# Mutating a nanobody against a Rhizobium DUF1320 domain-containing protein

The target was a DUF1320 domain-containing protein from Rhizobium, possibly a single domain of it: MAAYATLADLLARAGEDEILQVADRDGDGAADQDVIASAIAAAESEINGYIGARYRLPLSTIPDLVTTWAVSIARYHLHRDGAPEHVVRDWKSAMDGLRDVARSLVSLPVSDGAQPSADDAGRVILVKQRPAWGGFGGFP

The starting nanobody, numbered sequentially along its chain, was: QVQLQESGGGLVQAGGSLRLSCAASGSISDDSLLGWYRQAPGKQREFVAISYRRLKVYAGSVKGRFTISRDNAKNTVYLQMNSLEPEDTAVYYCNVETIEGEYWGQGTQVTVSA

The two are predicted to dock like this:
Amino acid sequence: MAAYATLADLLARAGEDEILQVADRDGDGAADQDVIASAIAAAESEINGYIGARYRLPLSTIPDLVTTWAVSIARYHLHRDGAPEHVVRDWKSAMDGLRDVARSLVSLPVSDGAQPSADDAGRVILVKQRPAWGGFGGFP
Amino acid sequence: QVQLQESGGGLVQAGGSLRLSCAASGSISDDSLLGWYRQAPGKQREFVAISYRRLKVYAGSVKGRFTISRDNAKNTVYLQMNSLEPEDTAVYYCNVETIEGEYWGQGTQVTVSA
Repeated sequence: MAAYATLADLLARAGEDEILQVADRDGDGAADQDVIASAIAAAESEINGYIGARYRLPLSTIPDLVTTWAVSIARYHLHRDGAPEHVVRDWKSAMDGLRDVARSLVSLPVSDGAQPSADDAGRVILVKQRPAWGGFGGFP
Repeated sequence: QVQLQESGGGLVQAGGSLRLSCAASGSISDDSLLGWYRQAPGKQREFVAISYRRLKVYAGSVKGRFTISRDNAKNTVYLQMNSLEPEDTAVYYCNVETIEGEYWGQGTQVTVSA
């Protein structure tokens, strides 16, 4: 499955200490893959709910902005007992961006989806290469 | 360039243990992402475990039975596999990701008989 975000993306944003703290649900000192994978899957599902009416899924390429939003949303979900203020702020920013895409105010730079209407034609989202060198191979 | 060589695989009965080793030809640091993956015949490669600094992550199917560790002085990554089951039968691959790139070993066969 194509992934919007990976554990490496989460580590680059949040660091290993936060990820261990929120993903060690068994309390055995190690993070559970299933906890992390579920948060990423929830973020992907939520993003698809906003963009799926306007873009053919699965996306042919994953724009960096989608990865940024997926990381913000997954990070928010990982903090099930309440997220720090900056995590909540990042999550709200991601949801605002997704709403803008759903309302045709912003377009995603995808290669094979129908381009949204031109009512916001003055805005261009540049797709940037991810800067992290610590990417894992994707989780299955 | 980092070259990786796995060892320690073999045939073991269910309930047994094996320790896999992955020797690296270059330096491994705390900032290296170290991982183990496996692939059974006819299936996609699947995640087993990673180690990054203090963080260790395990697949649910192996958590509590497998332990990843590292010895940076020996440039070696380990996977201790206990309570092995026939479903653990696969080729096990070592993976190291550094700032310079991602590296894979050739794999070592683990076969767990009933």

All structures and binding outcomes described here were computed predictions, with no experiment behind them.

## L55T/T98I

In the starting binder, the first incumbent, CDR2 residue L55 lay against target helix residues L11, E16 and L20, while T98 in CDR3 had no stable contact. With L55T/T98I, the binder was expected to bind far less tightly.

The model could not place this candidate reliably. A short, polar threonine probably covered the target's leucines poorly, although T98I may have contributed.

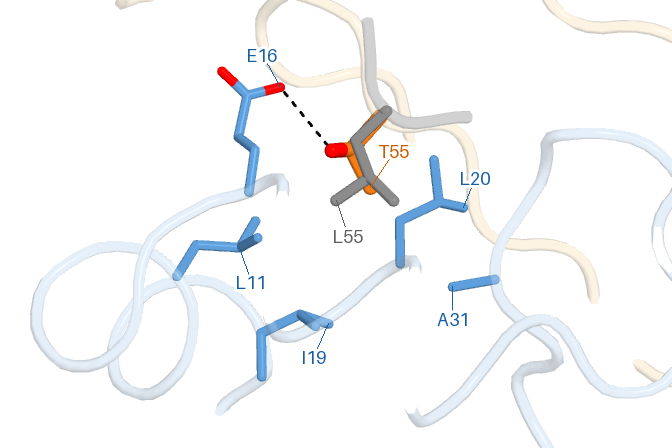
L55T is shown with the old side chain in gray, the new one in orange, and target L11, E16, I19, L20 and A31 in blue. In every panel, a dashed line is a polar contact in that particular model; the description keeps to bonds found in a majority of the models.

## E97V/I99V

Both mutations fell in CDR3, where E97 grazed target W133 and I99 made no lasting contact. Following E97V/I99V, the complex showed essentially unchanged predicted binding, and the incumbent stayed.

The pose shifted, and neither valine engaged the target. Apparently there had been little to lose at either position.

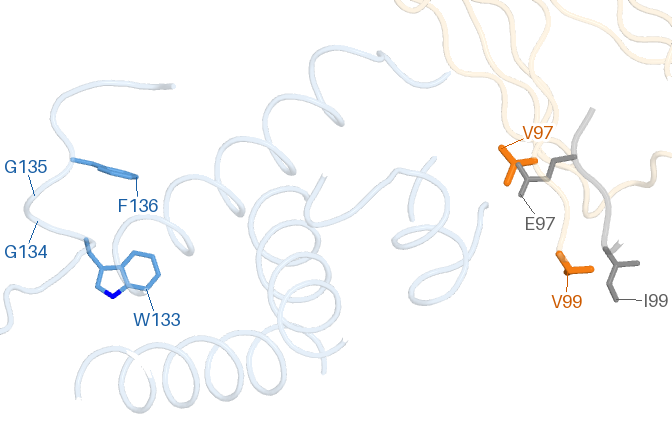
E97V/I99V is shown with target W133, G134, G135 and F136.

## L33I/L55E/E97I

This candidate changed L33 in CDR1, which had no steady partner, along with L55 on the target helix and E97 beside target W133. Carrying L33I/L55E/E97I, the binder formed a modelled interaction far weaker than the incumbent's.

No dependable pose emerged. Burying a carboxylate against target L11 and L20 should be costly, so L55E was the likeliest cause, though it was not isolated.

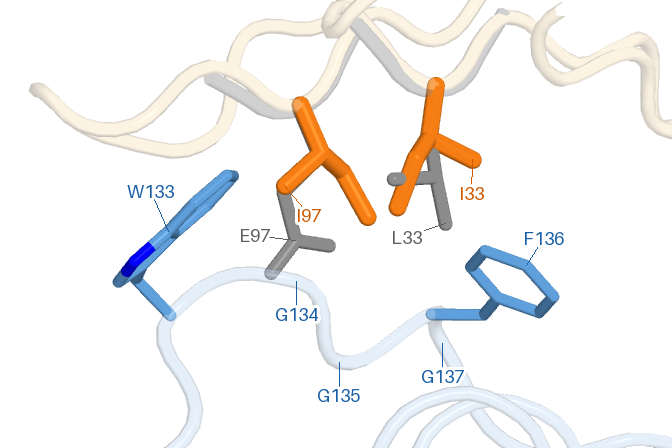
E97I and L33I are laid onto the incumbent's pose, with target W133 through G137.

## R54T

Binder R54, in CDR2, formed a salt bridge with target D17. Introduced alone, R54T was a predicted improvement for binding, and this candidate became the incumbent.

The salt bridge disappeared, T54 only brushed target E16 and D17, and the pose shifted. These contacts did not explain the gain. An exposed ion pair often contributes little, and the smaller residue may have let the loop settle better.

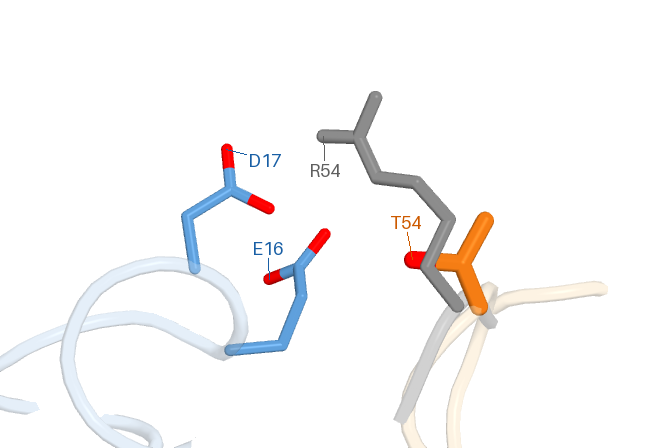
R54T is shown with target E16 and D17.

## R53G

The neighbouring binder arginine, R53, both rested against target E16 and formed a salt bridge with it. With R53G, the binder was expected to bind less tightly than the incumbent.

Glycine scarcely reached target E16. The pose moved and binder T54 gained hydrogen bonding to that glutamate, but this apparently did not replace the arginine's charge and packing.

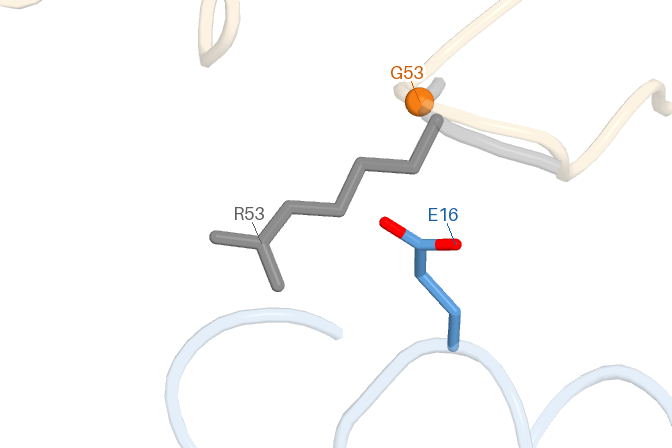
R53G is shown with target E16.

## Y52N/E97W/G101E

In the incumbent, Y52 of CDR2 leaned on target L11 and E16, E97 now grazed target A8, and G101 had no stable contact. Following Y52N/E97W/G101E, the complex showed severely impaired predicted binding.

There was no trustworthy pose to inspect. Losing the broad aromatic surface against the helix was a plausible cause, but the CDR3 mutations could not be excluded.

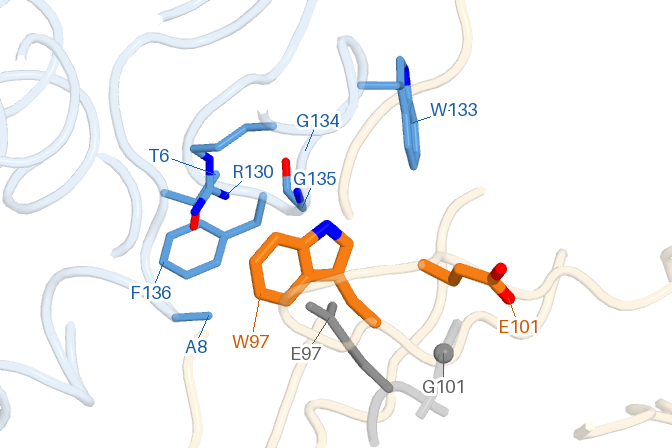
E97W and G101E are shown with target residues including A8, R130, W133 and F136.

## R53A

This candidate put alanine in place of binder R53, the packing and charge partner of target E16. Carrying R53A, the binder formed a computed interaction weaker than the incumbent's.

Alanine, like glycine, made only glancing contact with target E16. Because alanine lacks glycine's unusual flexibility, the two results pointed to the missing arginine side chain more than to a loosened backbone.

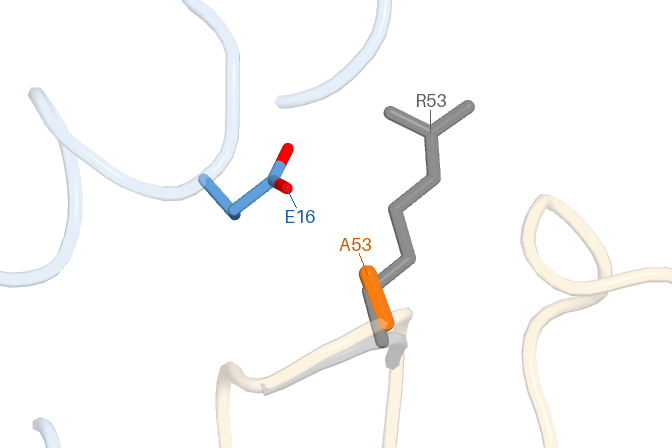
R53A is shown with target E16.

## L33F/Y52R/E100Y

Binder L33 lightly touched target L11, Y52 covered target L11 and E16, and E100 in CDR3 had no regular partner. Introduced together, L33F/Y52R/E100Y was roughly neutral for predicted binding and was not carried forward.

In a shifted pose, F33 packed against target L7, A8 and L11, R52 formed a salt bridge with target E16, and Y100 found no partner. The tyrosine's packing at position 52 was gone, as was the contact of binder I50 with target L7, so gains and losses may have cancelled.

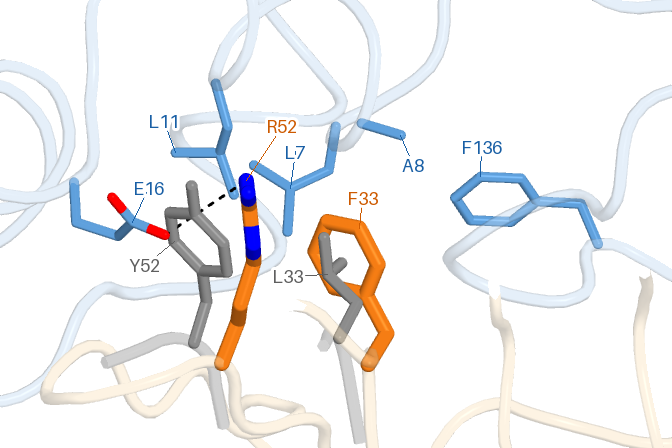
L33F and Y52R are shown with target L7, A8, L11, E16 and F136.

## K56N/V57P/E97G

In CDR2, K56 shared a main-chain hydrogen bond with target A31, and V57 nestled among target A31, Q33 and I36. Binder E97 just reached target A8. With K56N/V57P/E97G, the binder was expected to bind much less tightly.

The candidate had no convincing placement. Proline restricts the backbone and lacks an amide hydrogen, so it may have disrupted the segment that paired with the target's main chain. Its effect could not be separated from the other mutations.

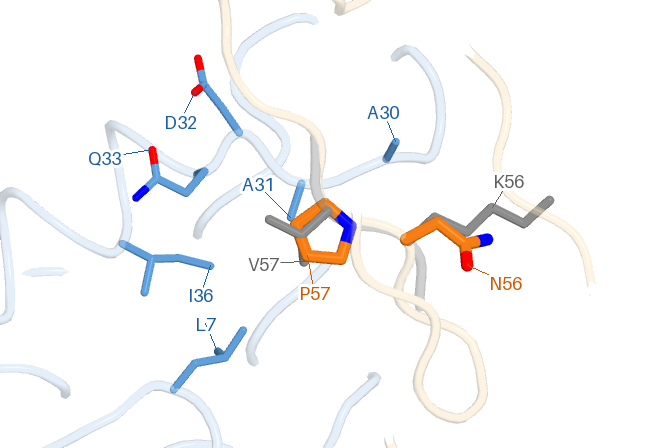
V57P and K56N are laid onto the incumbent's pose, with target L7, A30 through Q33, and I36.

## L33W/L55W

Binder L33 skimmed target L11, while L55 sat among target L11, E16, I19 and L20. Following L33W/L55W, the complex showed greatly impaired binding in the prediction.

The pose became uncertain. Tryptophan kept both positions hydrophobic, so excess bulk was a likely problem, perhaps especially in the closely surrounded position 55.

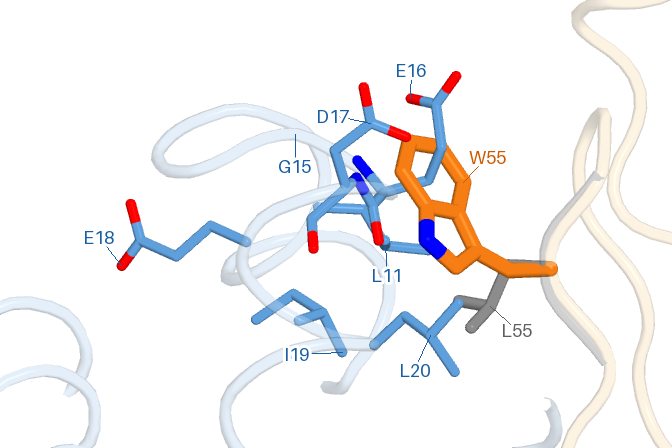
L55W is laid onto the incumbent's pose, with target residues including L11, E16, I19 and L20.

## E102Y

E102, in the binder's CDR3, had no persistent contact with the target. Carrying E102Y, the binder formed a modelled interaction that about matched the incumbent's, and the mutation was not kept.

The tyrosine lay against target R130, P131 and G135, but binder I50 lost its packing on target L7. The new contact may have been worth little, or been offset by that loss.

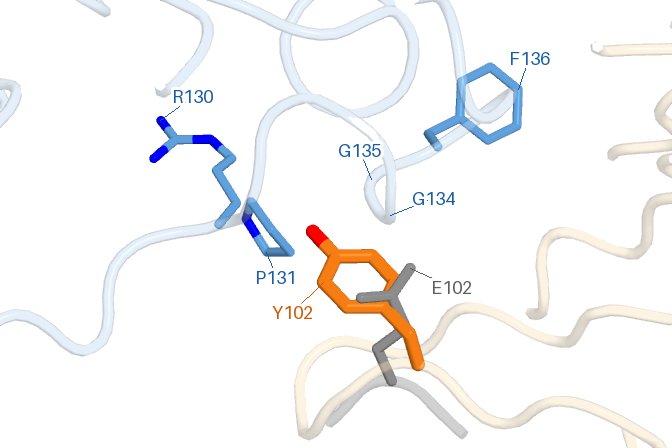
E102Y is shown with target R130, P131, G134, G135 and F136.

## L33V/R53V/E97L

Binder L33 and E97 made marginal contact with target L11 and A8, respectively, and R53 held its salt bridge to target E16. Introduced into the incumbent, L33V/R53V/E97L was a large predicted setback for binding.

No reliable arrangement was found. Removing R53 had already proved costly alone, and the steeper decline here could have come from the branched valine at that position or from either accompanying mutation.

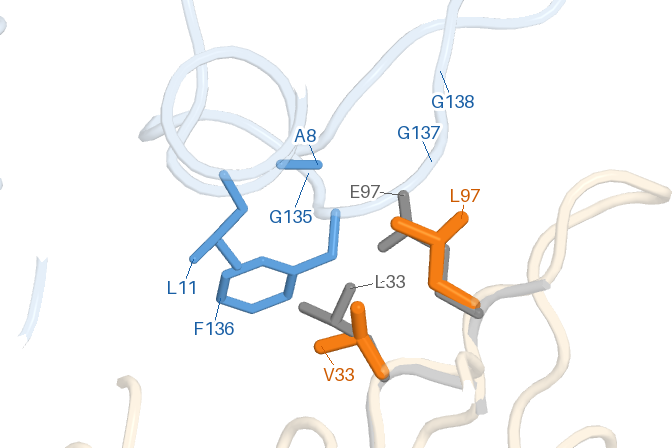
E97L and L33V are laid onto the incumbent's pose, with target A8, L11 and G135 through G138.

## Y52L

Here the only change was to binder Y52, which lay against target L11 and E16. With Y52L, the binder was expected to bind far less tightly.

The model gave no secure pose, suggesting that hydrophobicity alone was insufficient and that tyrosine's reach or flat shape mattered. Arginine, also long and with a planar end, had been tolerated there, but only alongside L33F and E100Y.

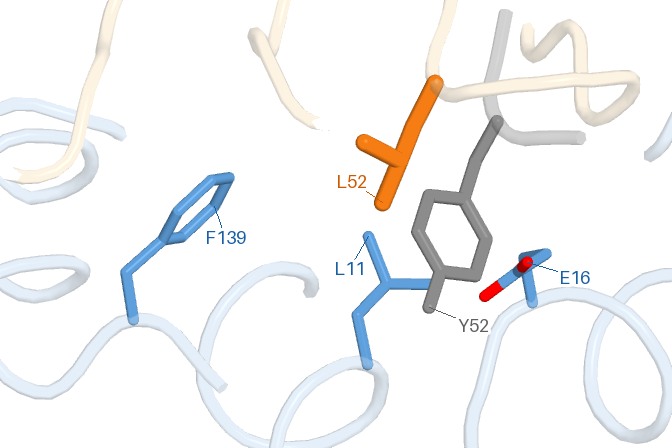
Y52L is shown with target L11, E16 and F139.

## I99P/G101T/E102N

None of the CDR3 residues I99, G101 and E102 touched the target consistently. Following I99P/G101T/E102N, the complex showed improved predicted binding, and these mutations joined R54T in the incumbent.

The new residues made no stable contacts either, but binder L33 now packed against target L7 and L11. The effect was presumably indirect, perhaps through a change in the shape or stiffness of CDR3, and no single mutation could be credited.

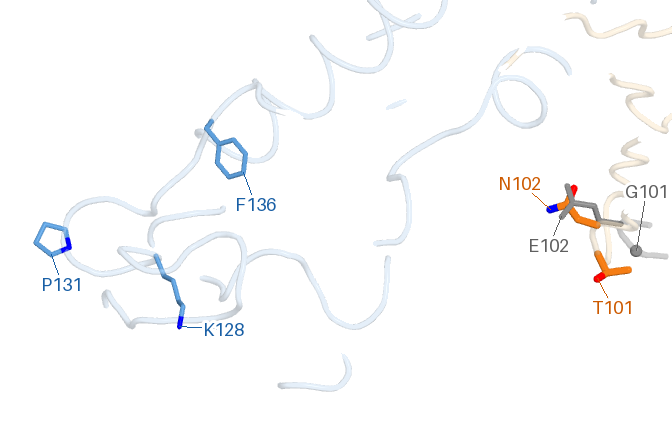
E102N and G101T are shown with target K128, P131 and F136.

## L34M/E97D

Binder L34, in CDR1, had no steady partner, and E97 only brushed target A8. Carrying L34M/E97D, the binder formed a predicted interaction stronger than the incumbent's, and both mutations were kept.

M34 still had no stable contact, and D97 merely grazed target G137. However, the pose shifted and binder framework residue F47 gained packing against target F139. That aromatic contact may have supplied the benefit, though which mutation enabled it was unresolved.

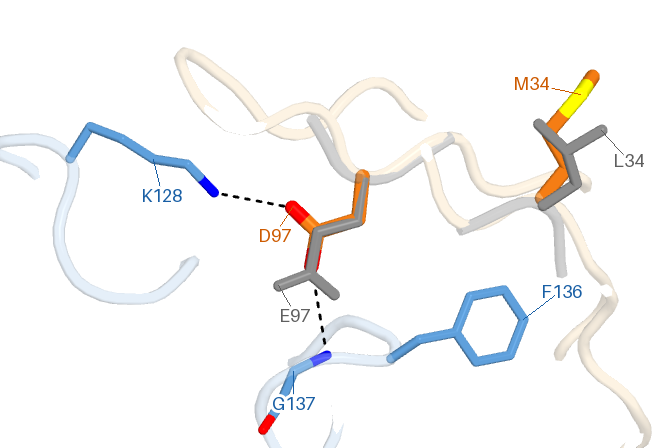
E97D/L34M is shown with the old binder laid onto the new pose, beside target K128, F136 and G137.

## The final design: L34M/R54T/E97D/I99P/G101T/E102N

The last incumbent was the best overall, with a confidently modelled interface and far better predicted binding than the start: QVQLQESGGGLVQAGGSLRLSCAASGSISDDSLMGWYRQAPGKQREFVAISYRTLKVYAGSVKGRFTISRDNAKNTVYLQMNSLEPEDTAVYYCNVDTPETNYWGQGTQVTVSA

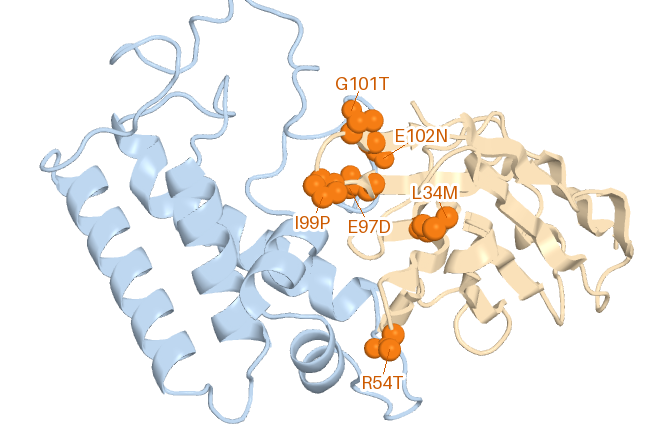
The whole final complex is shown with the target in pale blue, the binder in pale orange, and side chains that differ from the start as orange spheres.

The predictions favored an interface carried by CDR2. Against the target helix, they preferred tyrosine at binder position 52 over target L11 and E16, arginine at 53 paired with target E16, and leucine at 55 among target L11, I19 and L20. Threonine was preferred to arginine at 54, and binder L33 extended the hydrophobic patch across target L7, A8 and L11.

Further along, binder K56 and Y58 paired with the target's backbone, and V57 fitted against target A31, Q33 and I36. Framework K63, which was never varied, offered a positive charge to the target's acidic loop at D26, D28 and D32. The binder's framework aromatics Y37, F47 and W104 met the target's F136 backbone, F139 and W133, respectively.

The predictions argued against truncating binder R53 or putting leucine at 52. Less certainly, because other mutations came along, they also disfavored polar, charged or oversized residues at 55 and proline at 57. They favored keeping this core intact and varying its surroundings, where the accepted side chains hardly touched the target themselves.